Client: My target is an Hsp70 family protein from Actinomycetota, possibly a single domain: MSDRAYHLGIDLGTTFTACGLARDGRAEVVTLGVRTAAVPTVAHRLAGGAFLGGEAAENRAVSEPARVAREFKRRLGDPTPLLLGGQPVDPTRLYAEVLGWVVDHARTTEGQGPELVAVTHPAT

My starting nanobody, numbered sequentially rather than by an antibody scheme, is: QVQLVESGGGLVQAGGSLRLSCAASGFTFIPLVLAWYRQAPGKEREWVAAIITVLGATKYADSVKGRFTISRDNAKNTVYLQMNSLKPEDTAVYYCYVLADRRYWGQGTQVTVSA

Predicted starting complex, target first:
Amino acid sequence: MSDRAYHLGIDLGTTFTACGLARDGRAEVVTLGVRTAAVPTVAHRLAGGAFLGGEAAENRAVSEPARVAREFKRRLGDPTPLLLGGQPVDPTRLYAEVLGWVVDHARTTEGQGPELVAVTHPAT
Amino acid sequence: QVQLVESGGGLVQAGGSLRLSCAASGFTFIPLVLAWYRQAPGKEREWVAAIITVLGATKYADSVKGRFTISRDNAKNTVYLQMNSLKPEDTAVYYCYVLADRRYWGQGTQVTVSA
């Protein structure tokens, strides 16, 4: 498995999220979208309480705009919650939910989990 | 093989306290997120508290703020939820959650708060 082992790097930005992987000293871009490397940094709160990220969340903005949050990284440290479908959600929690979505997406795409995950997140 | 094992649930009268533990075994890791969720019968699973280690932040749902405290013991690979001033509406199955190389969930521990 060492030949398939990789390290995952995540850039969860204010507007866009991207990630890459490193395997045996070589870097690759992970395709987070349908045909794109980067996806919008958005979160959509499902009725069951789970969250969607990426293009799936963006697509829900048309039909359910009140359940989609954007640019919440700008709000890290702000105690004021966002309302998603009438439910208050802390911006820091949204960051954590999208982060989980990215990790899970990468694992699914690669067919195995990374050996290490690194996150690049300049905090304010 | 990573496993999350919750303990400390049970029956308690309103106003009482419980301390939940979640022991992680199977590998040593530096998690990105440590959290507790809960789900009452007929309700959606809801977030309760989290340590977002990559941000150095600890956050709570408004419904438990001031009553519950999440903490961790890195030497024991254990996450805790101290629950004080318990109310009947806190009755639920409580699930431990860890985000590391993937999402991990515990099997849950029942907390029942009687009037």
């Amino acid at each position: 498995m060492s030949d398939r082992a990789y390290h995952l790097g995540i850039d969860l930005g204010t507007t866009f999220t991207a990630c890459g992987l490193a395997r045996d000293g070589r870097a690759e871009v992970v395709t987070l979208g349908v045909r794109t490397a980067a996806v919008p940094t958005v979160a959509h709160r499902l009725a069951g309480g789970a969250f969607l990220g990426g293009e799936a969340a963006e697509n829900r903005a048309v039909s359910e705009p009140a359940r989609v949050a954007r640019e919440f990284k700008r709000r890290l440290g702000d105690p004021t919650p966002l309302l998603l479908g009438g439910q208050p959600v802390d911006p820091t929690r949204l960051y954590a939910e999208v982060l989980g979505w990215v990790v899970d997406h990468a694992r699914t795409t690669e067919g195995q989990g990374p050996e290490l995950v690194a996150v690049t997140h300049p905090a304010t | 093989q990573v496993q999350l094992v919750e303990s400390g649930g049970g029956l308690v009268q309103a106003g009482g306290s419980l301390r939940l533990s979640c022991a992680a075994s199977g590998f040593t890791f530096i998690p990105l997120v440590l959290a507790w969720y809960r789900q009452a019968p007929g309700k959606e699973r809801e977030w309760v508290a989290a340590i977002i280690t990559v941000l150095g932040a600890t956050k709570y749902a408004d419904s438990v703020k001031g009553r519950f405290t999440i903490s961790r013991d890195n030497a024991k690979n254990t996450v805790y939820l101290q629950m004080n001033s318990l109310k009947p509406e806190d009755t639920a199955v409580y699930y431990c959650y860890v985000l590391a190389d993937r999402r991990y969930w515990g099997q849950g521990t029942q907390v029942t708060v009687s009037a």

What is the site like?

Consultant: It spans a helix and nearby strands and loops, mixing hydrophobic and charged residues. All structures and outcomes here are computed, not measured in a lab.

Client: Before I order F29Y with L32I, do they hurt binding? In CDR1, Phe29 has no steady contact, while Leu32 rests on target Leu99 and Val117.

Consultant: No, they are predicted to help, and this becomes the parent sequence. Tyr29 reaches target Glu115, Ile32 keeps the same partners, and binder Arg103 gains a salt bridge to target Glu97. Either edit could be responsible.

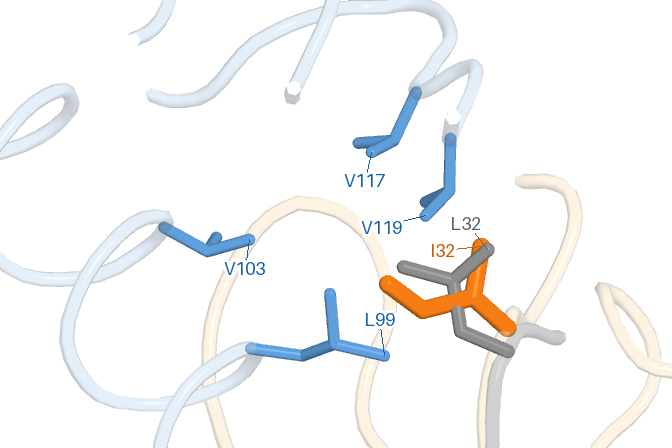
L32I beside target Leu99, Val103, Val117 and Val119, with the old side chain gray, the new orange and the target blue. Dashes in these pictures mark polar contacts in a single prediction; a bond that most other predictions lack is treated as absent in the text.

Client: Do K59F and R103K make a weaker binder? Lys59 in CDR2 touches target Thr92. Arg103 in CDR3 lies over target Gly100 and pairs with Glu97 and Asp104.

Consultant: Not weaker, just about equivalent in the prediction, so the parent stays. Phe59 spreads across target Leu76, Gly77 and Thr92, while Lys103 keeps the Asp104 bridge but loses Glu97. A gain may offset a loss.

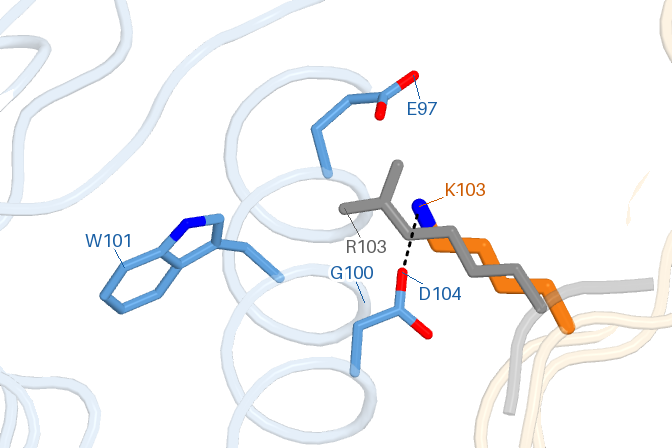
R103K near target Glu97, Gly100, Trp101 and Asp104.

Client: What verdict would you give A100M? Ala100 in CDR3 only grazes target Val103 and Val117.

Consultant: Unfavourable; predicted binding goes down. Methionine still only grazes those valines, so the contacts don't explain the drop.

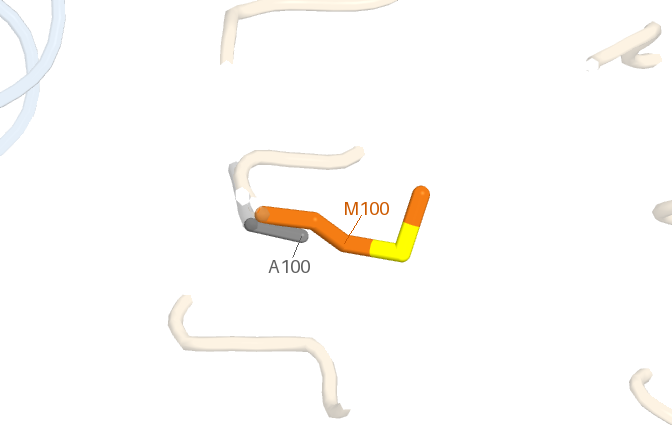
A100M, with no target residue close enough to draw.

Client: If L55G and D101N were the only differences from the parent, would binding stay the same? Leu55 in CDR2 meets target Tyr95, and Asp101 in CDR3 meets target Gly113 and Pro114.

Consultant: No, it is expected to decrease. Asn101 keeps its partners, but Gly55 makes no lasting contact, and binder Tyr37 loses its hydrogen bond to target Glu97. Lost hydrophobic packing at 55 is a plausible cause, though not isolated.

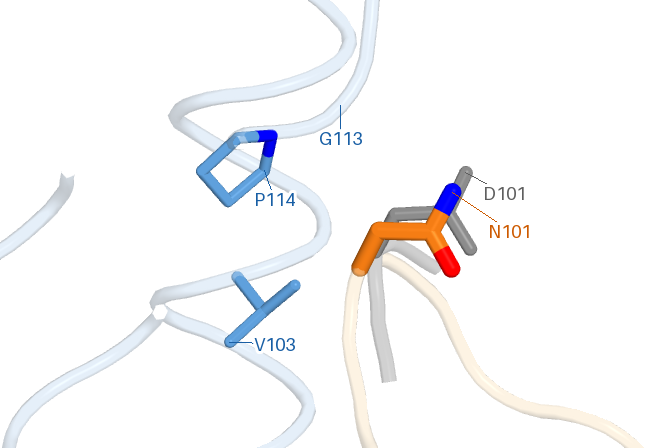
D101N near target Val103, Gly113 and Pro114.

Client: Claim: Y29D with I32A beats the parent. Tyr29 touches target Glu115, and Ile32 touches target Leu99 and Val117. Agree or disagree?

Consultant: Disagree; modelled binding is far worse, with no reliable pose. Aspartate could repel Glu115, alanine could leave the hydrophobic patch uncovered, or both.

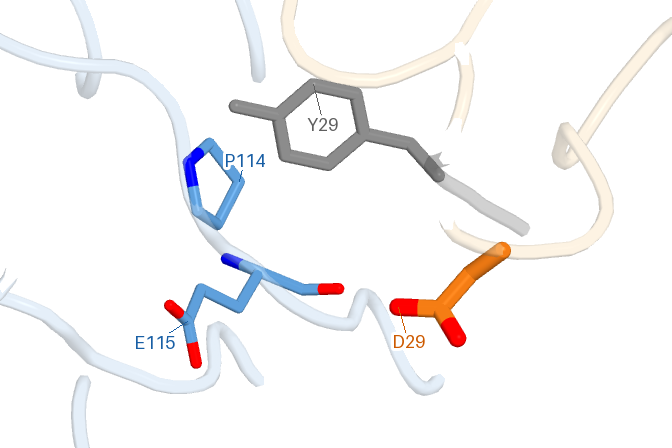
Y29D near target Pro114 and Glu115, with the variant laid onto the earlier design's pose.

Client: How would you describe the impact of Y97D? Tyr97 in CDR3 has no stable target contact.

Consultant: Strongly negative, by prediction. Asp97 makes none either, but binder Arg103 loses its hold on target Gly100 and Asp104. The tyrosine may support the loop, or the new negative charge may divert the arginine.

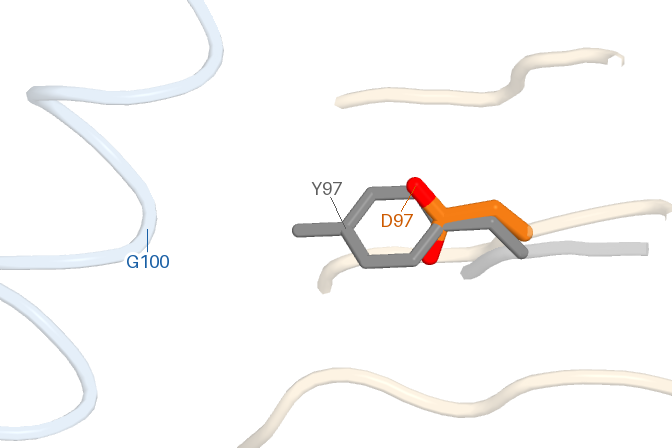
Y97D near target Gly100.

Client: Does R103I hurt binding? Arg103 bridges to target Glu97 and Asp104.

Consultant: Yes, predicted binding suffers badly, and no dependable pose emerges. A short, uncharged side chain cannot pair with those acids, which probably explains it.

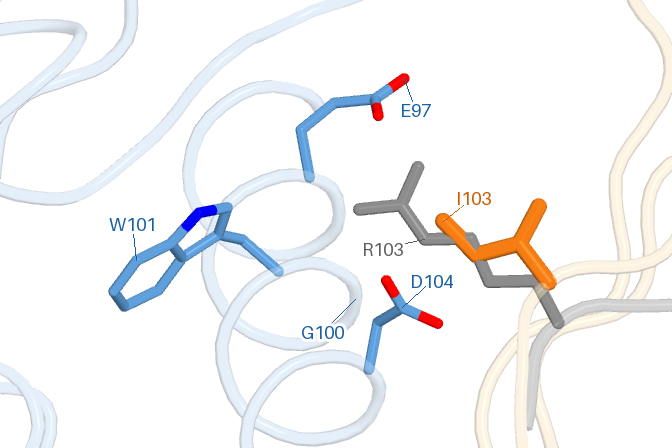
R103I near target Glu97, Gly100, Trp101 and Asp104.

Client: I wonder whether I32L with L99F weakens the binder. Ile32 meets target Leu99 and Val117, and the binder's own Leu99, in CDR3, sits against target Leu99, Gly100 and Val103.

Consultant: Yes, it is predicted to be much weaker, with no trustworthy pose. The starting design docks with Leu32, so I suspect the phenylalanine crowds the helix.

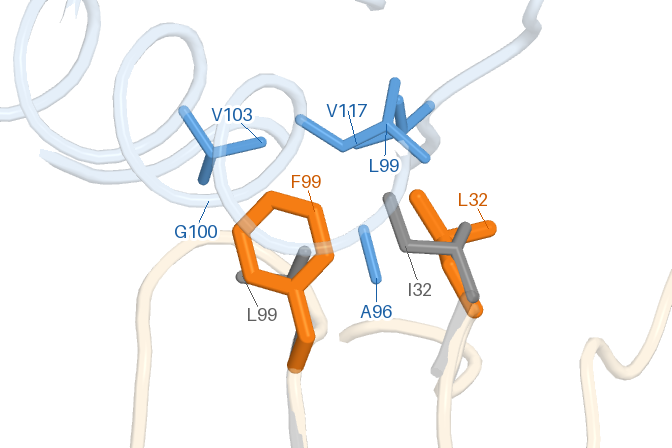
L99F and I32L near target Ala96, Leu99, Gly100, Val103 and Val117, laid onto the earlier design's pose.

Client: What is your verdict on L99Y alone, replacing that same leucine on the helix?

Consultant: Very unfavourable; computed binding falls sharply and the pose is again uncertain. This edit stands alone, strengthening the inference that an aromatic ring fits poorly where leucine nestles against target Gly100.

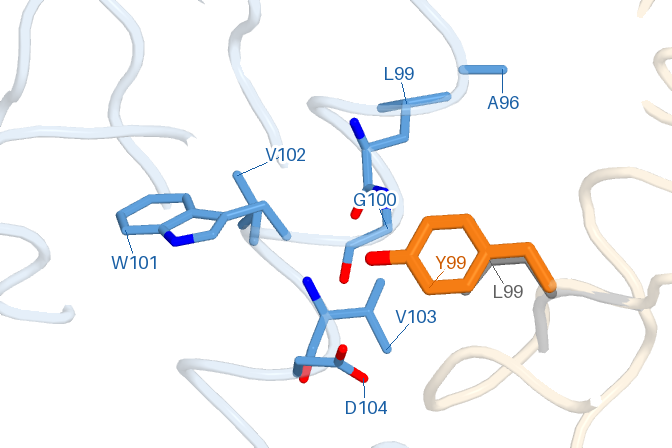
L99Y near target Ala96, Leu99, Gly100 and Val103, laid onto the earlier design's pose.

Client: With only A57L changed, would binding remain the same? Ala57 in CDR2 has no consistent contact.

Consultant: No, it is predicted to increase, and this becomes the parent sequence. Leu57 reaches target Leu76 and Thr92, probably burying nonpolar surface that alanine is too short to cover.

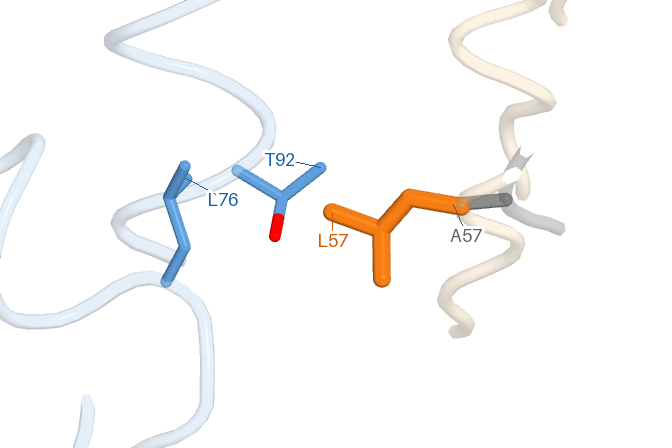
A57L beside target Leu76 and Thr92.

Client: Claim: Y29L with L55I binds better than this parent. Tyr29 touches target Glu115, and Leu55 now touches target Tyr95 and His121. Do you agree?

Consultant: I agree, modelled binding improves, and both edits carry forward. Ile55 keeps Tyr95 and trades His121 for Pro122. Leu29 has no steady partner, while binder Lys59 gains a hydrogen bond to the backbone of target Asp78. CDR2 may seat better, but neither edit can take sole credit.

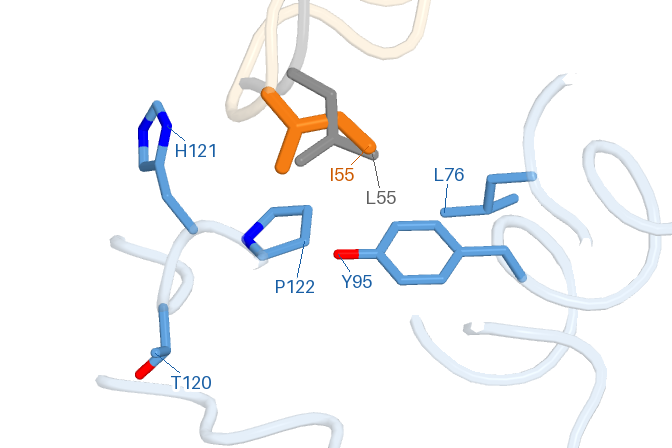
L55I near target Leu76, Tyr95, His121 and Pro122.

Client: What impact does R103M have? Arg103 still pairs with target Glu97 and Asp104 and covers Gly100.

Consultant: Most likely a large negative one, going by the prediction. Methionine still covers Gly100 but forms no salt bridge, suggesting that a long side chain without charge is not enough.

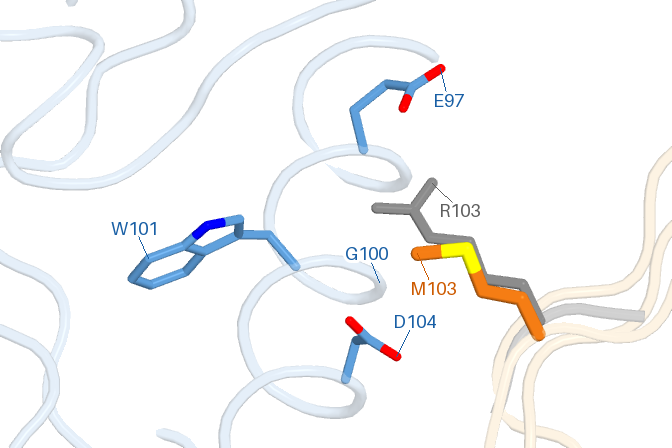
R103M near target Glu97, Gly100, Trp101 and Asp104.

Client: Before I52L goes on the order sheet, does it hurt? Ile52 in CDR2 lies against target Thr92 and Tyr95.

Consultant: No, it is computed to be essentially neutral, so Ile52 stays. Leucine keeps the same partners; this spot apparently accepts either shape.

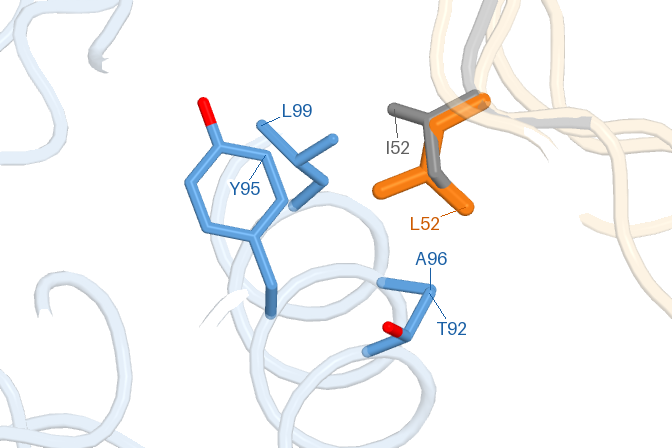
I52L near target Thr92, Tyr95, Ala96 and Leu99.

Client: Might I32W with V54W make a weaker binder? Ile32 contacts target Val117, and Val54 in CDR2 contacts target Val119.

Consultant: Yes, far weaker in the model, which finds no convincing pose. Tryptophan is probably too bulky against this strand at one or both positions.

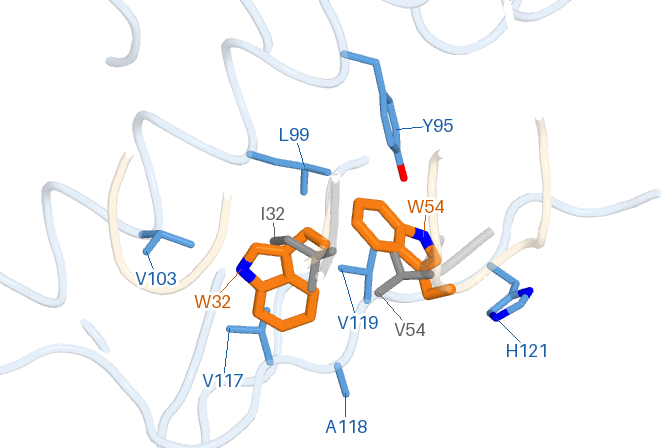
I32W and V54W near target Tyr95, Leu99, Val117 and Val119, laid onto the earlier design's pose.

Client: How would you judge D101Y with R103K? Asp101 touches target Gly113 and Pro114, and Arg103 bridges to target Glu97 and Asp104.

Consultant: Very unfavourable; expected binding drops steeply. Tyr101 keeps the loop contacts, and Lys103 again holds Asp104 but not Glu97. Since R103K appears in an earlier neutral round, either the tyrosine is costly or K59F masks lysine's cost there.

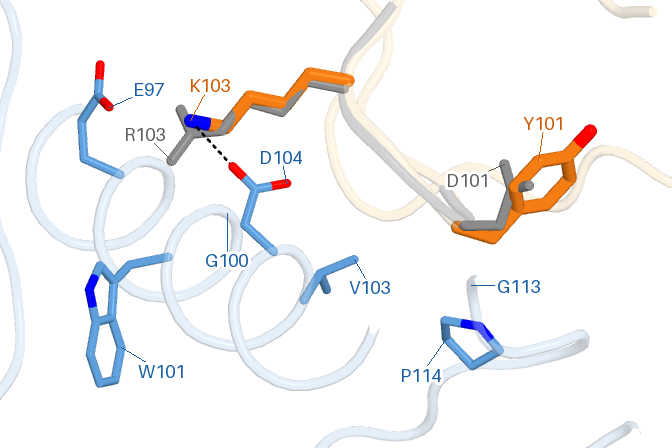
D101Y and R103K near target Glu97, Asp104, Gly113 and Pro114.

Client: Would binding hold steady with V54G and R103I? Val54 leans on target Val119, and Arg103 has its usual acidic partners.

Consultant: No, the prediction is a large decrease. Gly54 merely brushes target Val119 and His121, and Ile103 touches Gly100 without salt bridges. R103I is already damaging alone, so glycine's share is unclear.

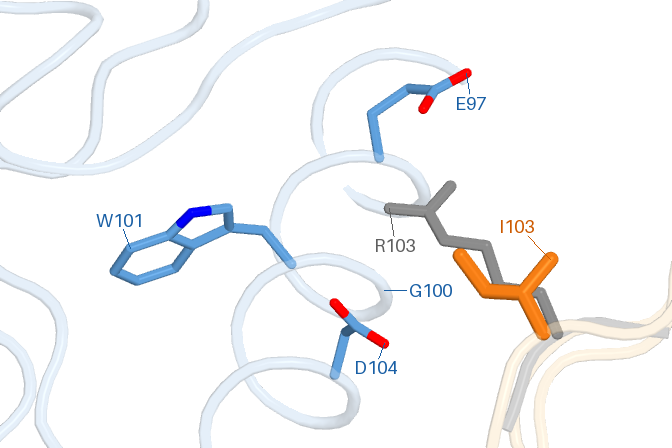
R103I beside target Glu97, Gly100, Trp101 and Asp104.

Client: Claim: I55V with A100L improves on the parent. Ile55 meets target Tyr95 and Pro122, and Ala100 skims target Val103 and Val117. Agree or disagree?

Consultant: Disagree; predicted binding is far worse. Both new residues keep the old partners, but binder Ile30 leaves target Leu116, and binder Lys59 loses its bond to target Asp78. As with A100M, extra bulk at 100 may disturb the loop, though valine could contribute.

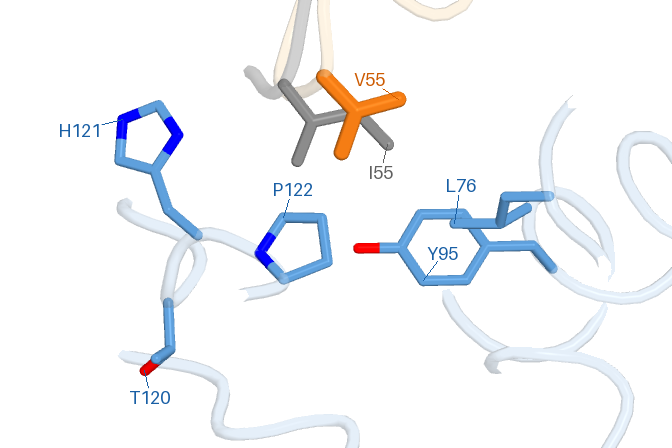
I55V near target Leu76, Tyr95, His121 and Pro122.

Client: Which design comes out best overall?

Consultant: The one carrying F29L, L32I, L55I and A57L. It is predicted to bind far better than the start, with a confidently modelled interface: QVQLVESGGGLVQAGGSLRLSCAASGFTLIPIVLAWYRQAPGKEREWVAAIITVIGLTKYADSVKGRFTISRDNAKNTVYLQMNSLKPEDTAVYYCYVLADRRYWGQGTQVTVSA

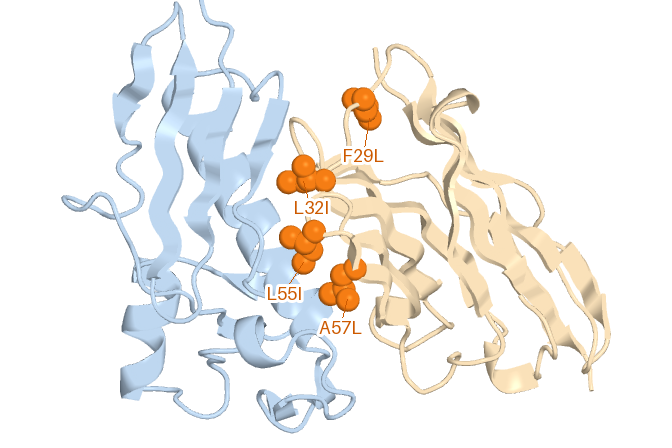
The whole final complex, with the target pale blue, the binder pale orange and side chains differing from the start as orange spheres.

Client: So what does this target want from a binder?

Consultant: The predictions favor medium-sized aliphatic side chains over its hydrophobic surface. Binder Leu99 fits against target Leu99, Gly100 and Val103, while binder Ile32 and Val54 cover target Val117 and Val119. In CDR2, isoleucine or leucine at 52 meets target Thr92 and Tyr95, Ile55 meets Tyr95 and Pro122, and Leu57 reaches Leu76 and Thr92.

They also favor positive charge at binder 103, preferably arginine, which spans target Glu97 and Asp104. At the edges, binder Lys59 pairs with target Asp90, and binder Glu44 with target Arg45.

On the binder, keep Tyr97 and a small Ala100, and avoid aromatics at 99 and uncharged residues at 103. Tryptophan at 32 or 54, alanine at 32, glycine at 54 or 55, and replacing Asp101 also look risky, though that evidence comes only from paired edits.